# Minibinder mutations at the interface with ribosomal protein bL21

The target is the bacterial large ribosomal subunit protein bL21.

Target sequence: MYAVIEAAGRQYRVELGETVKMEKIASEPGTPIVFDKVLVVTTDAGTQIGKPYVLDAKVSGTIVRTTRDRKIRVFTYKNKTTHKKLIGHRQTSTYVKITEIG

Starting binder: GEEEEEEEEEDRRFFKYVLNRMEIIYDIVKEDNFSEEQIEQAIENIRALVEMRAKSPKQLKIGLKHAELFRKLLLQ

Predicted starting complex, target first:
């Protein structure tokens, strides 16, 4: 059983019971969260594909933690000067445990 | 000029978003061996995304062309 959801401008394939690393979500650890932008949901009854979202489908989770990841270097293959702009890039990630799909 | 640069950057963000959706859809179509009916539903998902997110007639037109090419890819 899995779903494809959209959250924080990105799209995630999630499975029930999985802890998923997502873009920053402004919520405290332990907070329940519901994702109502479900693109695809697969259950025992079959697969539902949204247009673009599946109506009445939701994915529930619990915020596990939000961390500041280490700085990462992202190279652009087209522009040498862009390399320098990315050196100080810091990412914040939110870990969400998926508790319910459907 | 500056208007053209901003429009090009917004276009890049829009099409990156659409292509990321297509990549996910492609993967699940192949992993779950979608039927032709399910593939058509997945293509309608992409068309609806384009219609909802397009911010200009240009984005809409080109986005729908991408959806049609994607349909041909999945149904071959």
């Amino acid at each position: 059983m899995y779903a494809v959801i959209e959250a924080a401008g990105r799209q995630y394939r999630v499975e029930l019971g999985e802890t998923v690393k997502m873009e920053k979500i402004a919520s405290e650890p332990g907070t329940p969260i519901v994702f109502d932008k479900v693109l695809v949901v697969t259950t025992d009854a079959g697969t539902q594909i949204g247009k673009p979202y599946v109506l009445d489908a939701k994915v529930s989770g619990t915020i596990v933690r939000t961390t500041r990841d280490r700085k990462i270097r992202v190279f652009t293959y087209k522009n040498k000067t862009t390399h320098k702009k990315l050196i100080g890039h810091r990412q914040t990630s939110t870990y969400v445990k998926i508790t319910e799909i459907g | 000029g500056e208007e053209e640069e901003e429009e090009e950057e917004e276009d890049r963000r829009f099409f990156k978003y659409v292509l990321n959706r297509m990549e996910i859809i492609y993967d699940i179509v192949k992993e779950d061996n979608f039927s032709e009916e399910q593939i058509e539903q997945a293509i309608e998902n992409i068309r609806a995304l384009v219609e909802m997110r397009a911010k200009s007639p240009k984005q809409l037109k080109i986005g729908l062309k991408h959806a049609e090419l994607f349909r041909k890819l999945l149904l071959q």

All structures and outcomes described here are computational predictions, and none is a laboratory measurement.

## Contacts around target Glu6 and Ile49

The E31L/R53Y variant is predicted to bind about as well as the parent (the best design so far, here the starting binder). Leu31 gives up a marginal contact with target Arg13, while the binder's new Tyr53 trades a salt bridge to target Glu6 for a glancing contact with target Tyr53. That salt bridge appears dispensable. The parent stays, as it does whenever a design fails to improve on it.

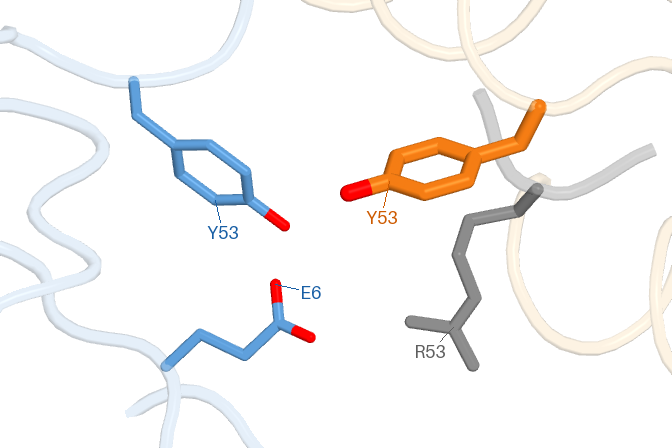
R53Y beside target Glu6 and Tyr53, with the old side chain in gray, the new one in orange and target residues in blue. Here and below, any dashes link polar atoms that lie close in one sampled model; the text follows the consensus of the predictions, so the two can differ.

If Y17W/F34M is applied, predicted binding falls sharply, and the binder cannot be placed reliably. In the parent, Tyr17 of helix 1 hydrogen-bonds to target Glu6 and packs against Glu6, Gly9 and Gln11, while Phe34 in the loop rests on target Ile49. Losing either the hydroxyl or the loop's aromatic ring could be responsible.

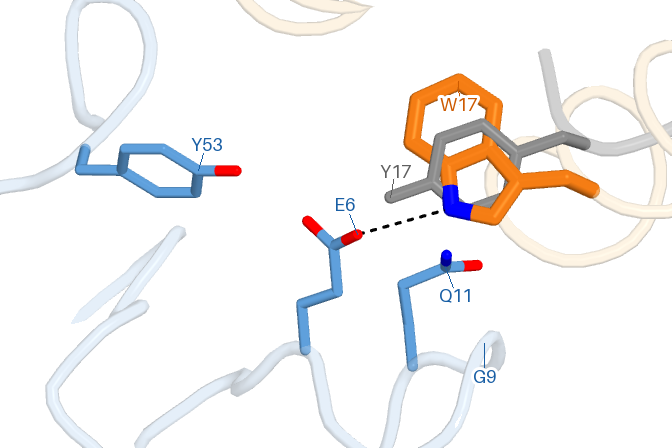
Y17W with target Glu6, Gly9, Gln11 and Tyr53.

If Y17N/A42W were made, predicted binding would be severely compromised, again without a dependable pose. Asparagine is probably too short to reproduce the contacts of Tyr17, and tryptophan may crowd the spot in helix 2 where Ala42 grazes target Ile49. The two effects cannot be separated.

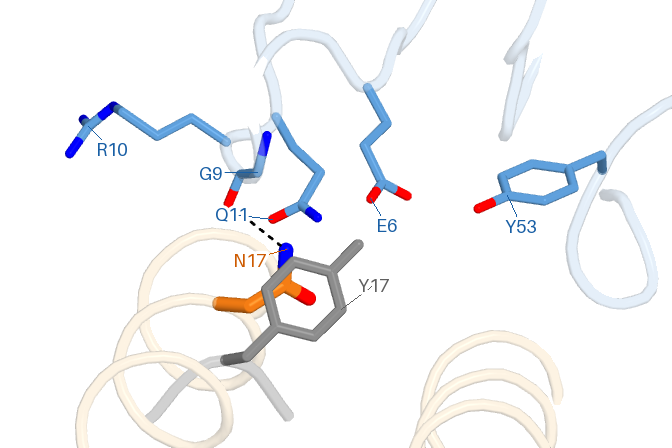
Y17N with target Glu6, Gly9, Arg10, Gln11 and Tyr53.

The E31D/Q41E variant is expected to bind less well than the parent. It shortens the acidic side chain near target Arg13 and puts a charge where Gln41 lies against target Ile49. The modelled placement is too uncertain to show which change matters.

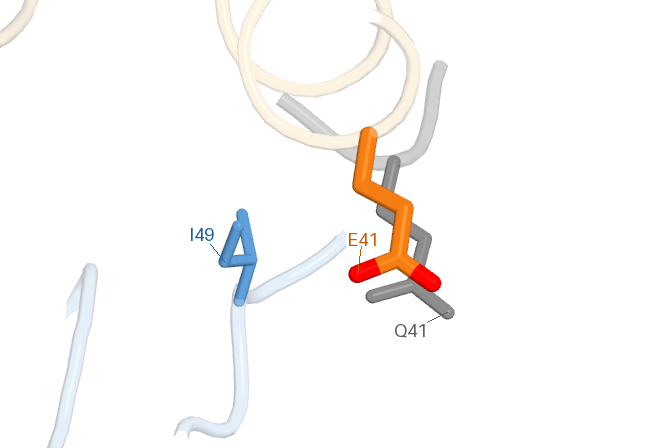
Q41E with target Ile49.

With A42L/R53E applied, predicted binding goes up. Leu42 packs against target Ile49, which alanine hardly reached, while Glu53 abandons the salt bridge to target Glu6. Binder Ile24 gains contact with target Tyr12, and binder Asn45 shifts its packing from Ile49 to Pro52. Better hydrophobic coverage is a plausible cause, though neither mutation is tested alone. Both enter the parent.

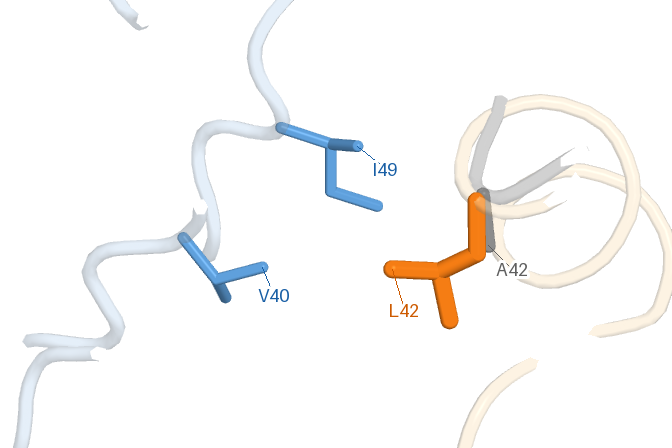
A42L with target Val40 and Ile49.

## The hydrophobic surface and the binder's periphery

If I25M/A48L were made, binding would probably improve in the model. Met25 in helix 1 reaches target Val40, whereas Ile25 had no stable partner. Leu48 keeps the contacts of alanine with target Lys51 and Pro52 but offers more nonpolar surface. Either could supply the gain, which comes despite binder Met52 leaving target Tyr53. Both are carried forward.

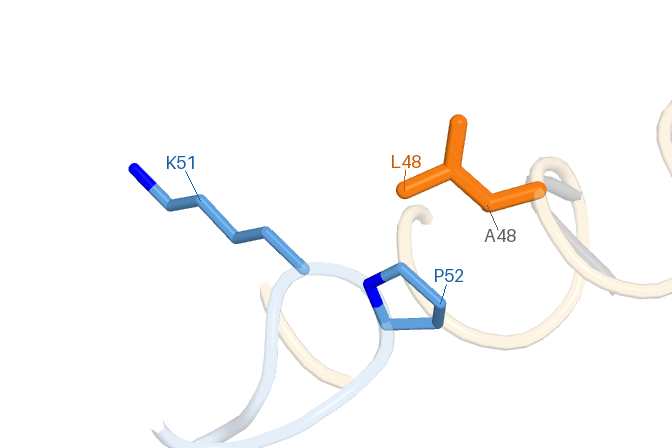
A48L with target Lys51 and Pro52, the old binder superimposed on the new pose.

The N20L/I28F variant is predicted to bind far more weakly, and its position on the target is unresolved. The parent's Ile28 fits against target Tyr2, Val4 and Val40, where a rigid ring may be too bulky. Leu20 also removes a polar group at the edge of target Arg10 and Gln11, so the cause is ambiguous.

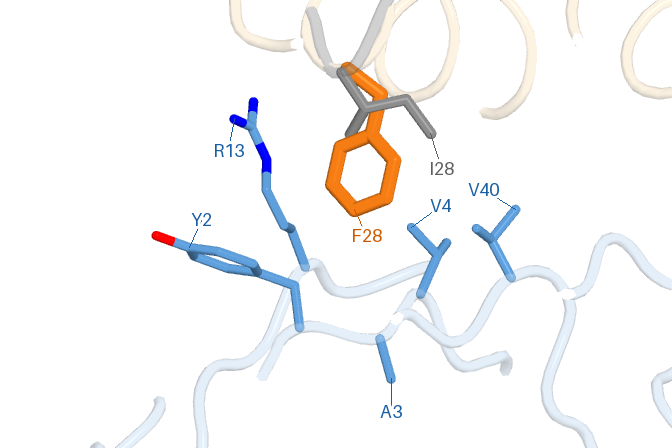
I28F with target Tyr2, Ala3, Val4, Arg13 and Val40.

If Q41E is applied alone, predicted binding stays flat. Glutamate lies against target Ile49 as glutamine did, presumably through the same methylene groups. This hints that E31D caused the earlier loss, although the parent has changed since then.

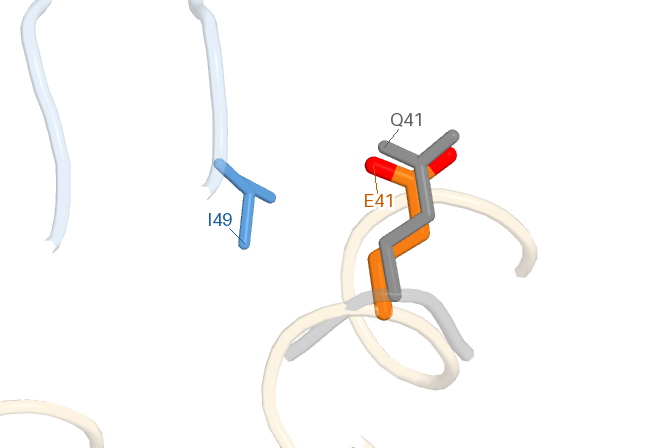
Q41E with target Ile49.

If E5M were made, computed binding would be essentially untouched. Neither side chain makes a lasting target contact from this site early in helix 1, so the added hydrophobicity apparently has nothing to act on.

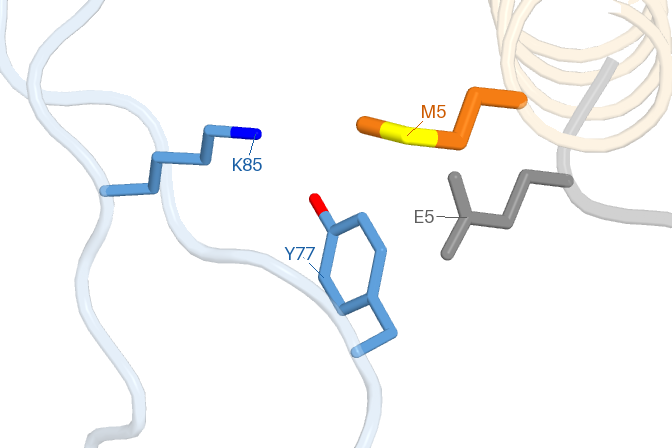
E5M with target Tyr77 and Lys85.

The F34E variant is expected to bind much less well, and no reliable pose emerges. In the current parent, Phe34 covers target Thr47 and Ile49. A carboxylate is costly to bury against these side chains, and the loss suggests that this loop position needs substantial nonpolar surface.

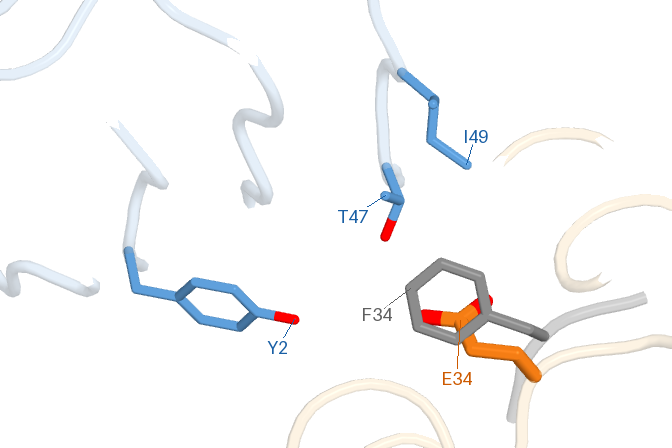
F34E with target Tyr2, Thr47 and Ile49.

## Contacts around target Leu39 and Pro52

When R21S is applied, predicted binding rises. Serine in helix 1 loses the arginine's salt bridge to target Glu6 and its contact with Leu39, but retains packing and a backbone hydrogen bond with Gln11. Binder Met25 and Leu49 now reach target Leu39, and Leu49 also meets Pro52, although binder Tyr17 leaves Gly9. Removing the long side chain may let the hydrophobic surfaces close together. Ser21 joins the parent.

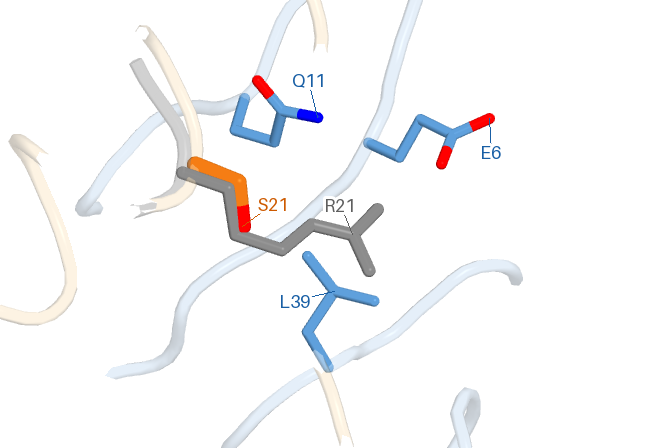
R21S with target Glu6, Gln11 and Leu39.

If the reversion M25I were made, predicted binding would hardly change. Isoleucine loses the methionine's contacts with target Leu39 and Val40, and binder Ile28 also leaves Val40. These contacts seem inessential, which tentatively points to Leu48 as the source of the earlier joint gain. Met25 remains.

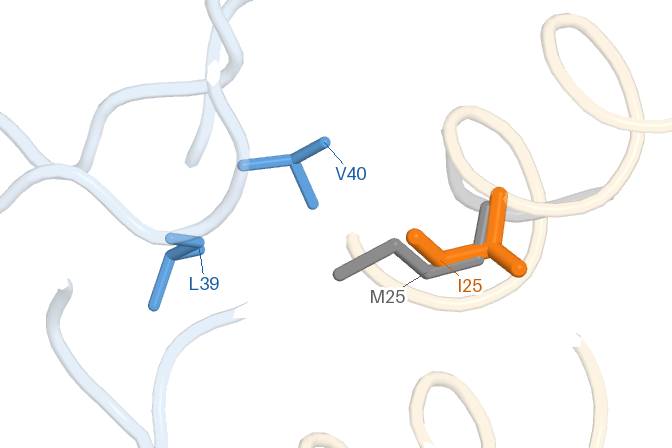
M25I with target Leu39 and Val40.

The K16I/N45F variant binds far less well in the prediction. Ile16 removes a positive charge near target Arg10, which should do little harm. Phe45 in helix 2 touches target Leu39 and Pro52 but cannot make the hydrogen bonds that Asn45 forms with the backbone of Gly50 and Pro52. Binder Met25 and Ile28 also lose some packing. Position 45 is the likelier cause.

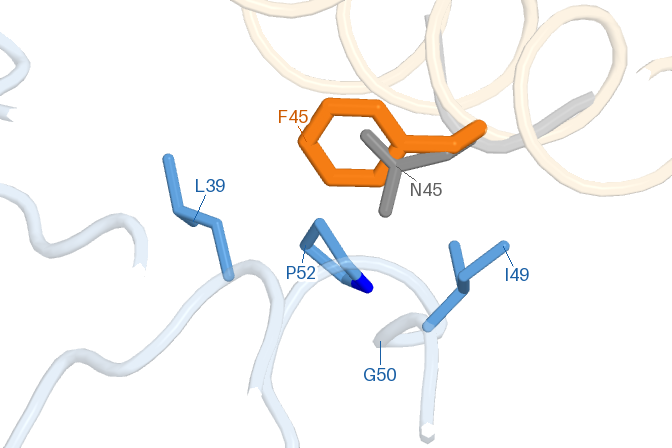
N45F with target Leu39, Ile49, Gly50 and Pro52, the old binder superimposed on the new pose.

If N45R is applied alone, predicted binding drops steeply. Arginine likewise reaches target Leu39 and Pro52 while losing the backbone hydrogen bonds, and helix 1 loses packing on target Gln11 and Tyr12. Since an aromatic and a charged replacement share this pattern, the site probably needs a compact amide that matches the target's backbone.

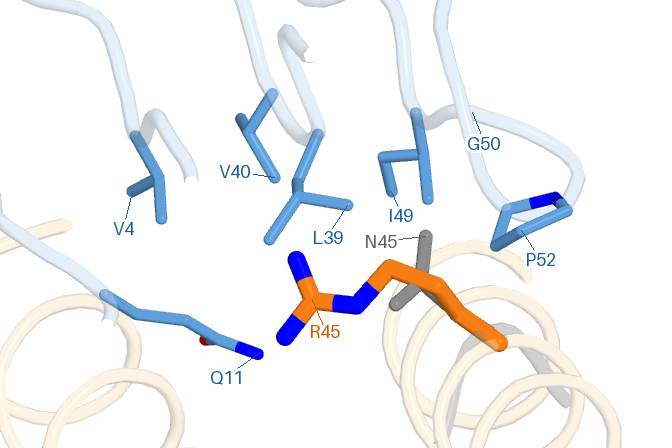
N45R with target Val4, Gln11, Leu39, Val40, Ile49, Gly50 and Pro52.

## Contacts on either side of target Gln11

If I24F were made, modelled binding would be badly compromised. The ring keeps the isoleucine's contacts with target Val4, Gln11 and Tyr12 and adds Arg13, and binder Ser21 gains a hydrogen bond to Gln11, while Met25 leaves Val40. These changes do not explain so large a loss, though the extra bulk may disturb the seating of helix 1.

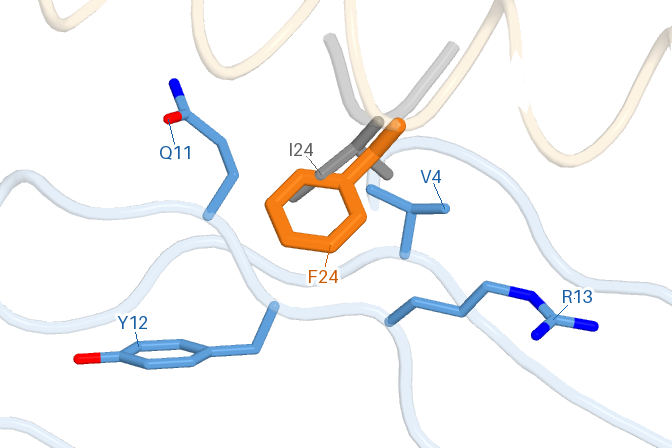
I24F with target Val4, Gln11, Tyr12 and Arg13.

The L49R variant is predicted to bind better than the parent. Arginine in helix 2 packs against target Leu39 and Pro52 as leucine did, probably using its aliphatic stem, and binder Tyr17 regains target Gly9. No new salt bridge appears, so the contacts offer only a partial explanation. Arg49 is carried forward.

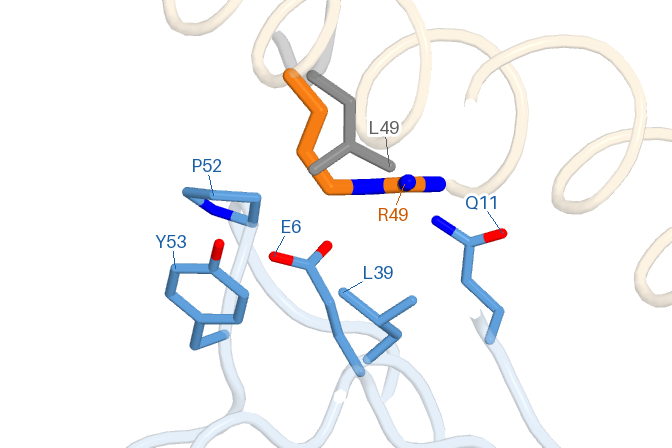
L49R with target Glu6, Gln11, Leu39, Pro52 and Tyr53, the old binder superimposed on the new pose.

With E3S/K16D applied, predicted binding stays level. Binder position 3 is out of contact before and after. Asp16 removes the like-charge pairing of Lys16 with target Arg10 but forms no stable interaction of its own, suggesting that charge here matters little.

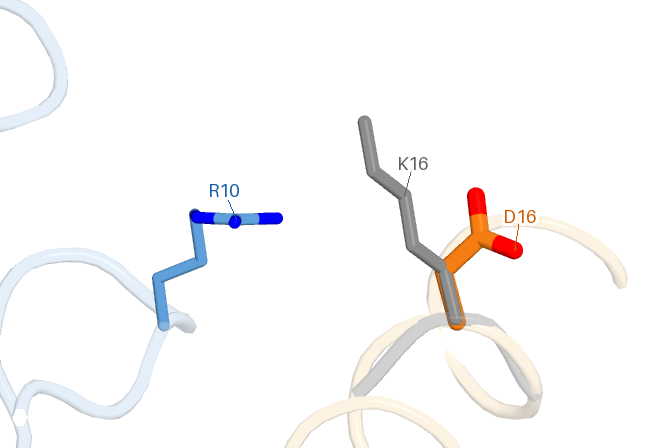
K16D with target Arg10.

If Y17T/S21P were made, predicted binding would be greatly weakened. Thr17 loses the hydrogen bond to target Glu6 and only brushes Gly9 and Gln11. Pro21 still packs against Gln11 but loses the backbone hydrogen bond and may distort helix 1. Binder Phe34 also leaves target Thr47. Either mutation could account for the loss.

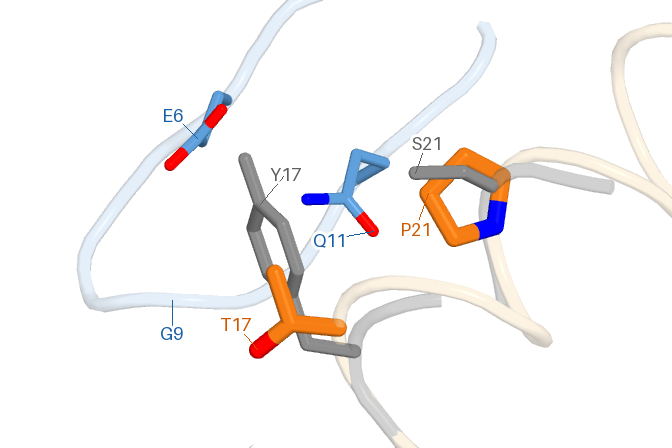
Y17T/S21P with target Glu6, Gly9 and Gln11.

## The complex and the target's preferences

The best design overall is R21S/I25M/A42L/A48L/L49R/R53E. It is predicted to bind far better than the starting binder, with a confidently modelled interface.

Final binder: GEEEEEEEEEDRRFFKYVLNSMEIMYDIVKEDNFSEEQIEQLIENIRLRVEMEAKSPKQLKIGLKHAELFRKLLLQ

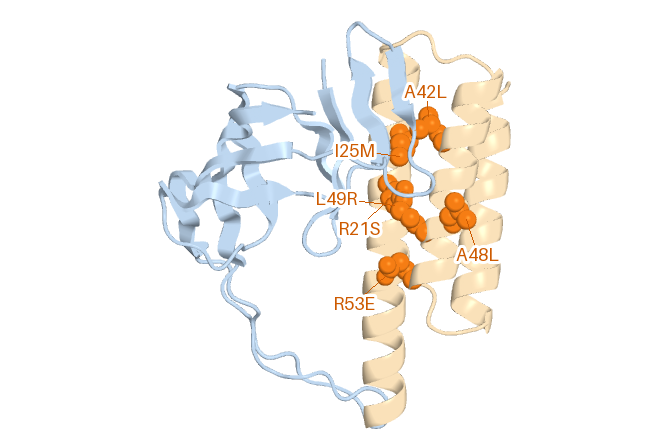
The final complex, with the target in pale blue, the binder in pale orange and side chains that differ from the start as orange spheres.

The predictions favor a largely nonpolar interface held by specific hydrogen bonds. On helix 1, they favor Ile24 against target Val4, Gln11 and Tyr12, and a small serine at position 21 beside Gln11. Tyr17, bonded to target Glu6, and Ile28, against Tyr2, Val4 and Val40, also seem worth keeping, although both were replaced only alongside other mutations. In the loop, Phe34 supplies nonpolar surface near target Thr47.

On helix 2, the predictions favor Asn45 for the backbone of target Gly50 and Pro52, and Arg49 across Leu39 and Pro52. Leucines at binder positions 42 and 48, each introduced with a second mutation, cover target Ile49 and Lys51/Pro52, respectively. Binder positions 3, 5, 16, 25 and 41 appear more tolerant, and the starting salt bridges to target Glu6 are unnecessary.

The predictions disfavor an aromatic ring at binder position 24, an acid at 34 and large side chains at 45, even when a replacement touches more of the target.